User: The target is an ArsR family transcriptional regulator from Sphingomonadales: MASSAKTIRAKVLAVVASSGEAGVIGDDVANALDLHVTQVRSRLSELVAGKKVADSKKRRKGASGRSGCVWVLPEFAPADNDNDTQDGAA

The starting design is a 68-residue minibinder: MSDSDIDEIIKIMAKDVDELKKKYPGLPEEFLELQKILAENADLPSKEVTKIVKKQKKILKKYLKKQK

Computed backbone of the complex, before any changes:
Amino acid sequence: MASSAKTIRAKVLAVVASSGEAGVIGDDVANALDLHVTQVRSRLSELVAGKKVADSKKRRKGASGRSGCVWVLPEFAPADNDNDTQDGAA
Amino acid sequence: MSDSDIDEIIKIMAKDVDELKKKYPGLPEEFLELQKILAENADLPSKEVTKIVKKQKKILKKYLKKQK
Repeated sequence: MASSAKTIRAKVLAVVASSGEAGVIGDDVANALDLHVTQVRSRLSELVAGKKVADSKKRRKGASGRSGCVWVLPEFAPADNDNDTQDGAA
Repeated sequence: MSDSDIDEIIKIMAKDVDELKKKYPGLPEEFLELQKILAENADLPSKEVTKIVKKQKKILKKYLKKQK
């Protein structure tokens, strides 16, 4: 396979960006890219560290039945702080 | 915009330029150029990514309407 972490990271970013304010969970991204969720989580961690993706502070149950963090572009995340109260955390 | 349009946009945005050329031959060249920029520049500022994606979604909305 010729795919690299950089290439997958760019695709993950594109998927998150295309979701707009609604956002996507890791399962959504994995399904769209036909990748395993663990690969997607690794790339999401990199994008979060680089401030390209942010935690919306919302959770959503995916098709797999797992609850996951809803990812958005930083402009759709809570204000300048990401310490707001929210529901959905167990 | 409908929920099915959003899902289709995500599917298209997940594809490489080469795949898009094969699967969506009527897709405007402007869209393909924007997709290439995103694919080659994973380190773009989020504001630039947002501008590009907004343009792409506009193009896709028109394209998907014309497909039906």

How does it sit on the target?

Advisor: All structures and binding effects here are computed, not measured. In the binder's first helix, Ile10 rests on target Ser19, Met13 on Ser18, and Ala14 on Ala32 and Leu33. Just beyond, Asp16 forms a salt bridge with target Lys11. In a later loop, Ala42 meets target Ala10, while Asp43 and Leu44 make backbone hydrogen bonds to target Lys52. In the fourth helix, Val49 lies against target Leu13 and Val53 against Ala17 and Ser18; Thr50 hydrogen-bonds to target Glu75, and Lys57 to the backbone of Ser18.

User: What happens on changing binder alanine 14 to valine?

Advisor: The calculation strongly disfavors it. Alanine fits against target Ala32 and Leu33, whereas valine leaves the binder with no reliable placement. Its branched side chain probably needs more room than is available.

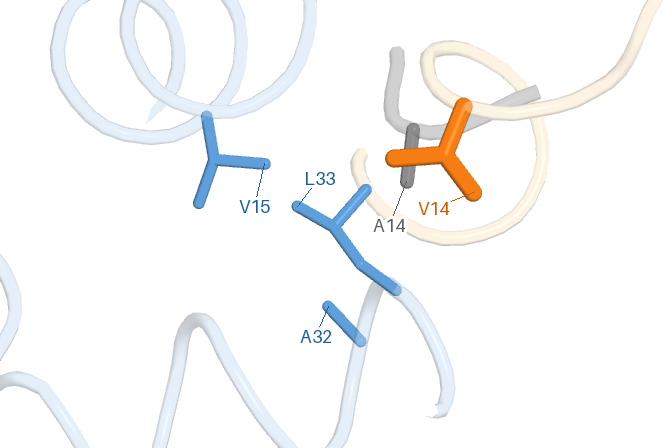
Alanine 14 to valine, with the old side chain gray, the new one orange, and target Val15, Ala32 and Leu33 blue. Only one of the repeated predictions is pictured each time, with dashes for its possible hydrogen bonds; the description keeps to bonds found in a majority of the models.

User: And alanine 14 to glycine?

Advisor: This is predicted to be neutral. Glycine only grazes target Lys11, Val15, Ala32 and Leu33, suggesting that the packing of alanine's methyl group contributes little. The working design keeps Ala14.

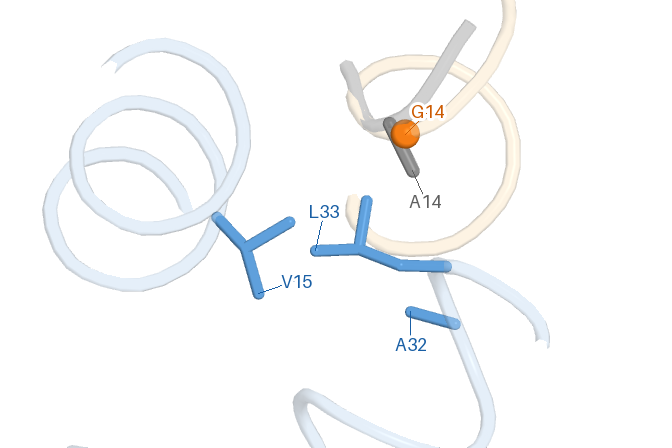
Alanine 14 to glycine, beside target Val15, Ala32 and Leu33.

User: What about isoleucine 10 to tyrosine with aspartate 16 to serine?

Advisor: The modelled interface deteriorates sharply, and no dependable complex emerges. Tyrosine may crowd the area around target Ser19, and serine cannot keep the salt bridge to target Lys11. Either edit could be responsible.

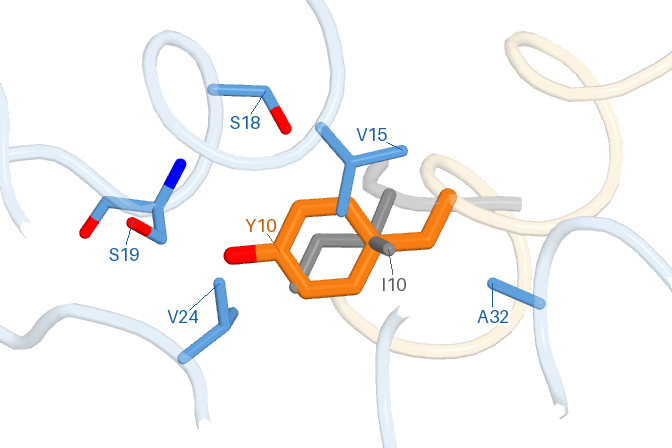
Isoleucine 10 to tyrosine, near target Val15, Ser18 and Ser19.

User: Alanine 42 to leucine, together with lysine 57 to glutamate?

Advisor: The pair is predicted to impair binding severely, leaving the binder's position uncertain. Leucine adds bulk where alanine meets target Ala10, while glutamate cannot donate lysine's hydrogen bond to the target Ser18 backbone. This step does not separate those possible costs.

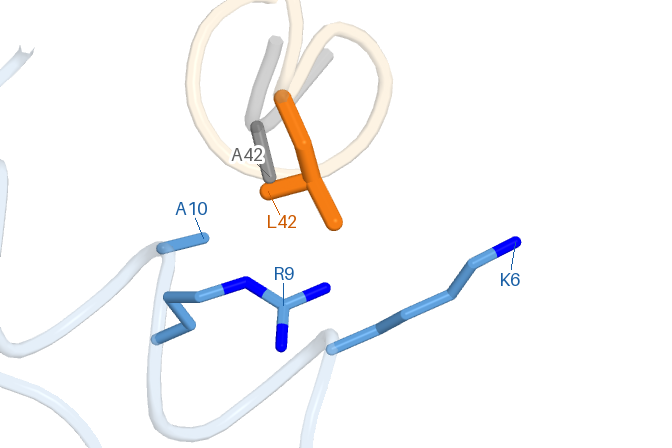
Alanine 42 to leucine, near target Lys6, Arg9 and Ala10.

User: How do aspartate 43 to glutamine and serine 46 to methionine fare?

Advisor: They are heavily disfavored by the calculation, which finds no convincing arrangement. Asp43 bonds to target Lys52 through backbone, but its charge may also suit that basic neighborhood. Ser46 just brushes target Pro74, where methionine might be too long.

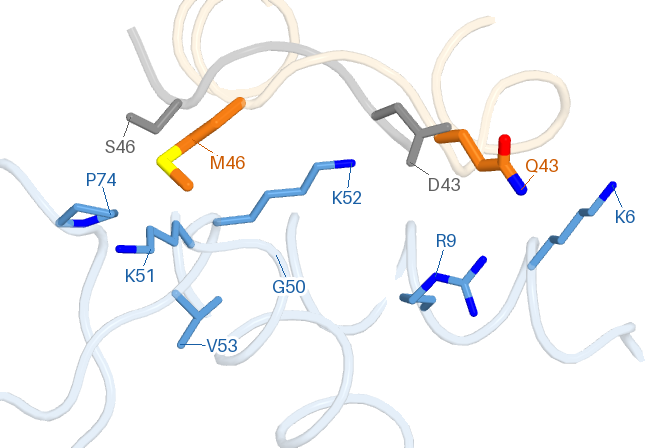
Aspartate 43 to glutamine and serine 46 to methionine, with target Arg9, Lys52 and Pro74.

User: What of alanine 14 to histidine with glutamate 40 to aspartate?

Advisor: This step is predicted to be highly deleterious, with no trustworthy docking. Glu40, in the third helix, has no stable target contact, so the likelier cause is histidine crowding target Ala32 and Leu33, though it is not isolated.

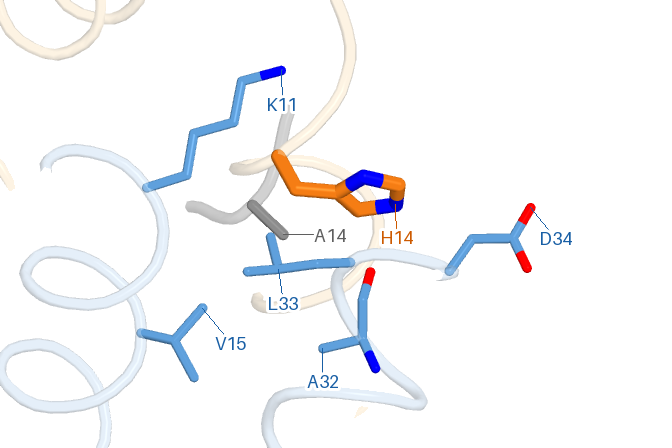
Alanine 14 to histidine, beside target Val15, Ala32 and Leu33.

User: And isoleucine 6 to methionine with threonine 50 to tyrosine?

Advisor: The modelled interface improves, and both edits enter the working design. Tyr50 trades threonine's hydrogen bond to target Glu75 for packing against Ala17, Leu73 and Phe76, a nonpolar patch suited to an aromatic ring. Met6, in the first helix, lightly reaches target Ser18 and Ser19, where isoleucine makes no lasting contact. Elsewhere, Ser46 settles against target Lys52, and Ala42 leaves target Ala10. Tyrosine looks the likelier contributor, but the result belongs to the pair.

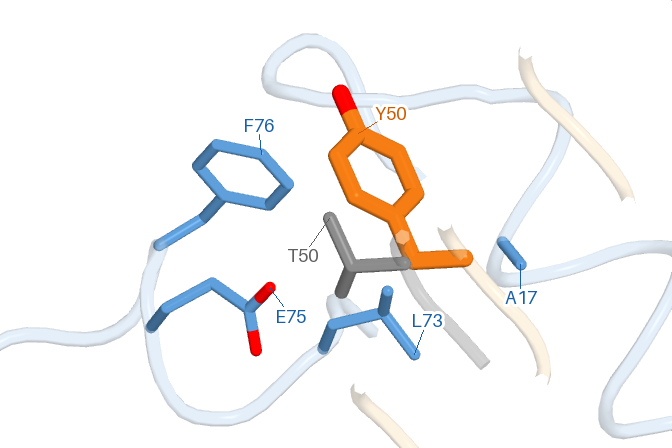
Threonine 50 to tyrosine, with target Ala17, Leu73, Glu75 and Phe76.

User: Isoleucine 10 to leucine, plus proline 45 to alanine?

Advisor: Predicted binding is essentially unchanged, so neither is kept. Ile10 now rests on target Val15; leucine retains that contact and adds Ser18. Loop position 45 only skims target Lys52 with either side chain.

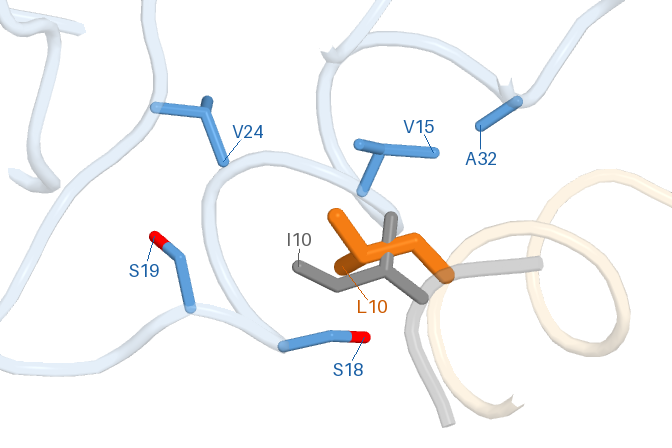
Isoleucine 10 to leucine, near target Val15, Ser18 and Val24.

User: What follows from aspartate 43 to tryptophan and lysine 57 to threonine?

Advisor: Binding is predicted to be greatly impaired. Trp43 lies against target Arg9 but gives up the backbone hydrogen bond to Lys52, and Thr57 loses both bonding and packing with target Ser18. The new contact apparently cannot make up for these losses.

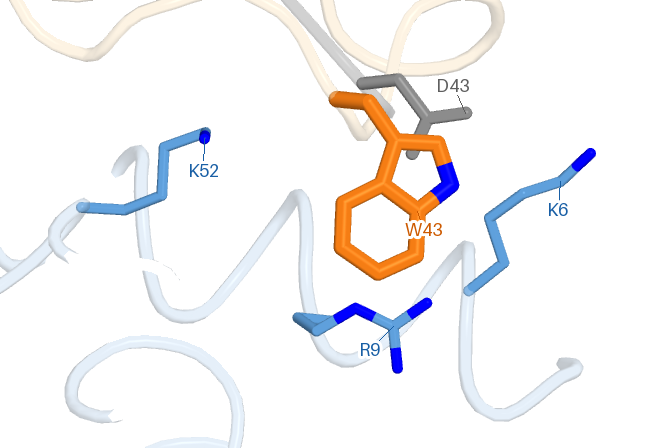
Aspartate 43 to tryptophan, with target Lys6, Arg9 and Lys52.

User: What about isoleucine 10 to methionine alone?

Advisor: The calculation favors it, and Met10 joins the working design. Like isoleucine, it sits on target Val15, so the differences appear elsewhere. Met6 now packs against target Ser18, Met13 meets target Ala14, and Ser46 exchanges its contact with target Lys52 for a hydrogen bond to Glu75. A longer, more flexible chain than isoleucine or leucine may let the binder settle more closely.

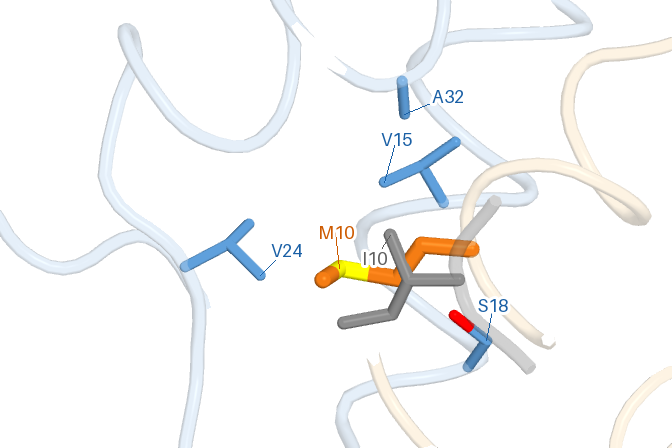
Isoleucine 10 to methionine, near target Val15, Ser18, Val24 and Ala32.

User: Methionine 13 to tryptophan, with lysine 57 to serine?

Advisor: The modelled interface deteriorates drastically, and the binder has no well-defined seat. Tryptophan may be too bulky against target Ala14, and serine is probably too short to reach target Ser18. Lys57 again changes alongside another residue, so its importance remains an inference.

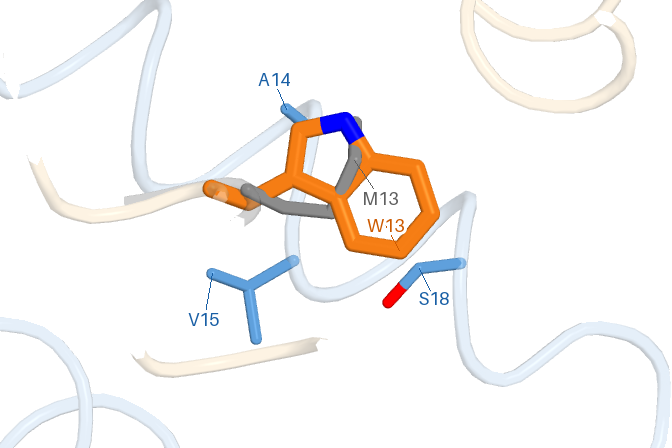
Methionine 13 to tryptophan, beside target Ala14, Val15 and Ser18.

User: And methionine 10 to isoleucine with binder lysine 11 to arginine?

Advisor: This is predicted to impair binding. Ile10 makes only glancing contacts around target Val15, and Arg11 loses lysine's faint touch on target Asn31 and Ala32. The contacts that Met6, Met13 and Ser46 gain with Met10 also vanish, which supports a role for methionine, although arginine may share the blame.

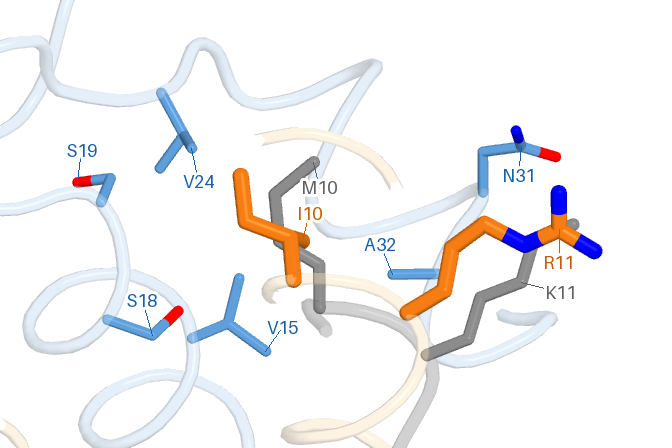
Methionine 10 to isoleucine and lysine 11 to arginine, with target Val15, Val24, Asn31 and Ala32.

User: How about valine 49 to methionine and tyrosine 50 to tryptophan?

Advisor: Together they are predicted to be neutral, and the working design stands. Met49 keeps valine's contact with target Leu13. Trp50 stays on target Phe76 and swaps Leu73 for Gly20, while Met13 gains target Ser18. The patch seems to accept another large aromatic ring.

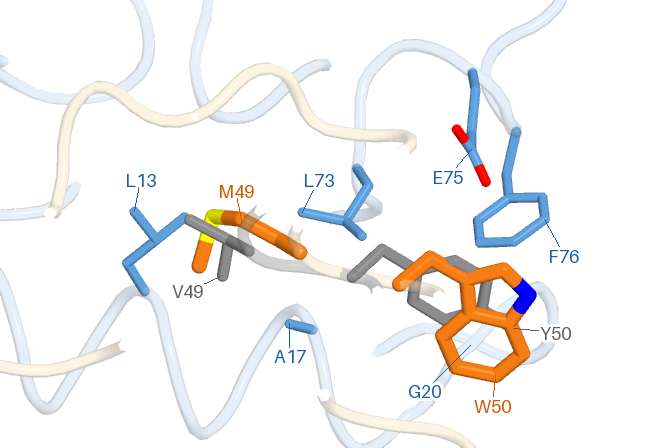
Valine 49 to methionine and tyrosine 50 to tryptophan, with target Leu13, Gly20, Leu73 and Phe76.

User: Binder lysine 11 to isoleucine, with tyrosine 50 to histidine?

Advisor: The calculation disfavors this by a wide margin. His50 still contacts target Leu73 and Phe76 and adds a hydrogen bond to Glu75. Position 11 remains marginal near target Ala32, and Met6 slips off target Ser18. These contacts do not explain so large a drop, though histidine's smaller, more polar ring may suit the patch less.

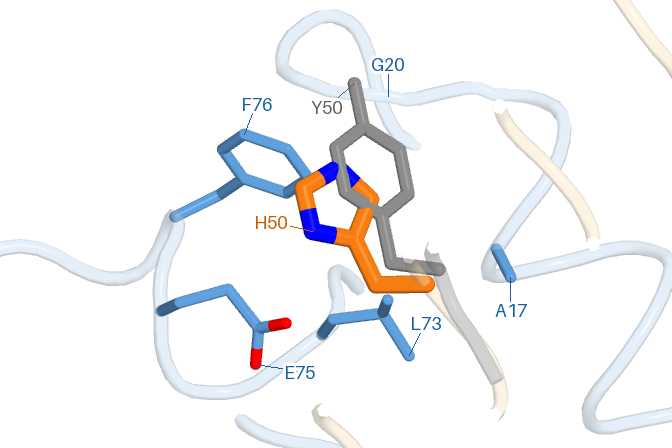
Tyrosine 50 to histidine, with target Leu73, Glu75 and Phe76.

User: What do methionine 13 to leucine and alanine 42 to threonine do?

Advisor: They are predicted to be beneficial, and both are carried forward. Ala42 by now rests on target Lys6, and the slightly larger threonine spans Lys6 and Ala10. Binder Leu13 touches target Ala14 more lightly than methionine does, yet Met10 gains target Val24, Ser46 regains Lys52, and Val53 reaches target Ala14. This suggests a snugger overall fit, which cannot be assigned to either edit alone.

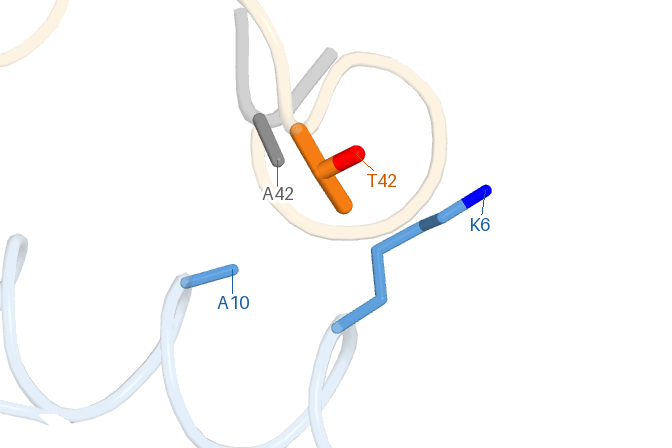
Alanine 42 to threonine, beside target Lys6 and Ala10.

User: And binder alanine 14 to tyrosine with valine 49 to methionine?

Advisor: The predicted effect is strongly deleterious, with no credible bound arrangement. Binder Ala14 sits against target Leu33 and makes a backbone hydrogen bond to target Lys11, probably leaving no room for a ring. Methionine at 49, facing target Leu13, is tolerated alongside Trp50, so suspicion falls on Tyr14.

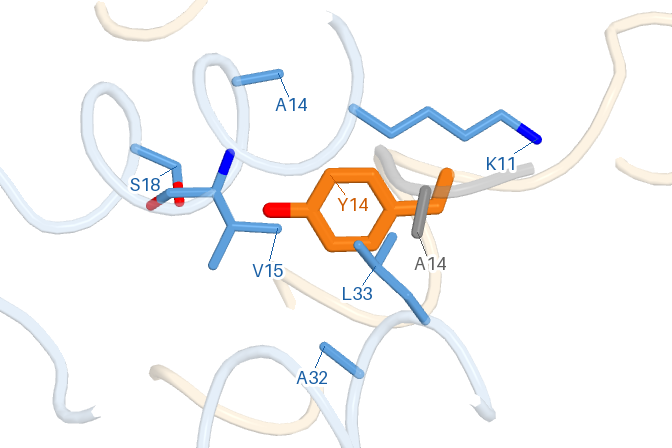
Alanine 14 to tyrosine, near target Lys11, Val15, Ala32 and Leu33.

User: Which design comes out best, and what does this target want?

Advisor: The best design is: MSDSDMDEIMKILAKDVDELKKKYPGLPEEFLELQKILAENTDLPSKEVYKIVKKQKKILKKYLKKQK

It carries Met6, Met10, Leu13, Thr42 and Tyr50. The calculation strongly favors it over the start and models its interface with confidence.

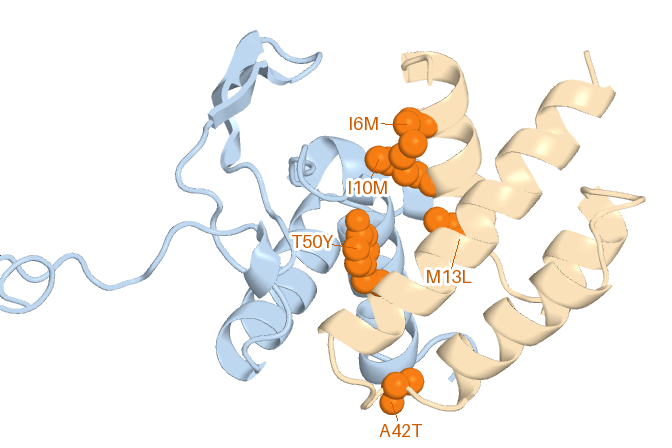
The final complex, with the target pale blue, the binder pale orange, and side chains differing from the start as orange spheres.

The predictions favor nonpolar packing from two binder helices. One offers methionine at 10 to target Val15 and Val24, with Met6 on target Ser18. The other offers a large aromatic at 50 to target Ala17, Leu73 and Phe76, with Val49 and Val53 covering target Leu13, Ala14 and Ala17. Modestly sized threonine at 42 is favored together with leucine at 13.

They also favor keeping the polar links: Asp16 to target Lys11, the backbone bonds from Asp43 and Leu44 to target Lys52, and Lys57 to target Ser18, although the evidence comes from contacts and paired edits. Bulky rings at binder positions 10, 13 and 43 are suspect on the same basis. The clearest thing to avoid is a side chain larger than alanine at binder position 14.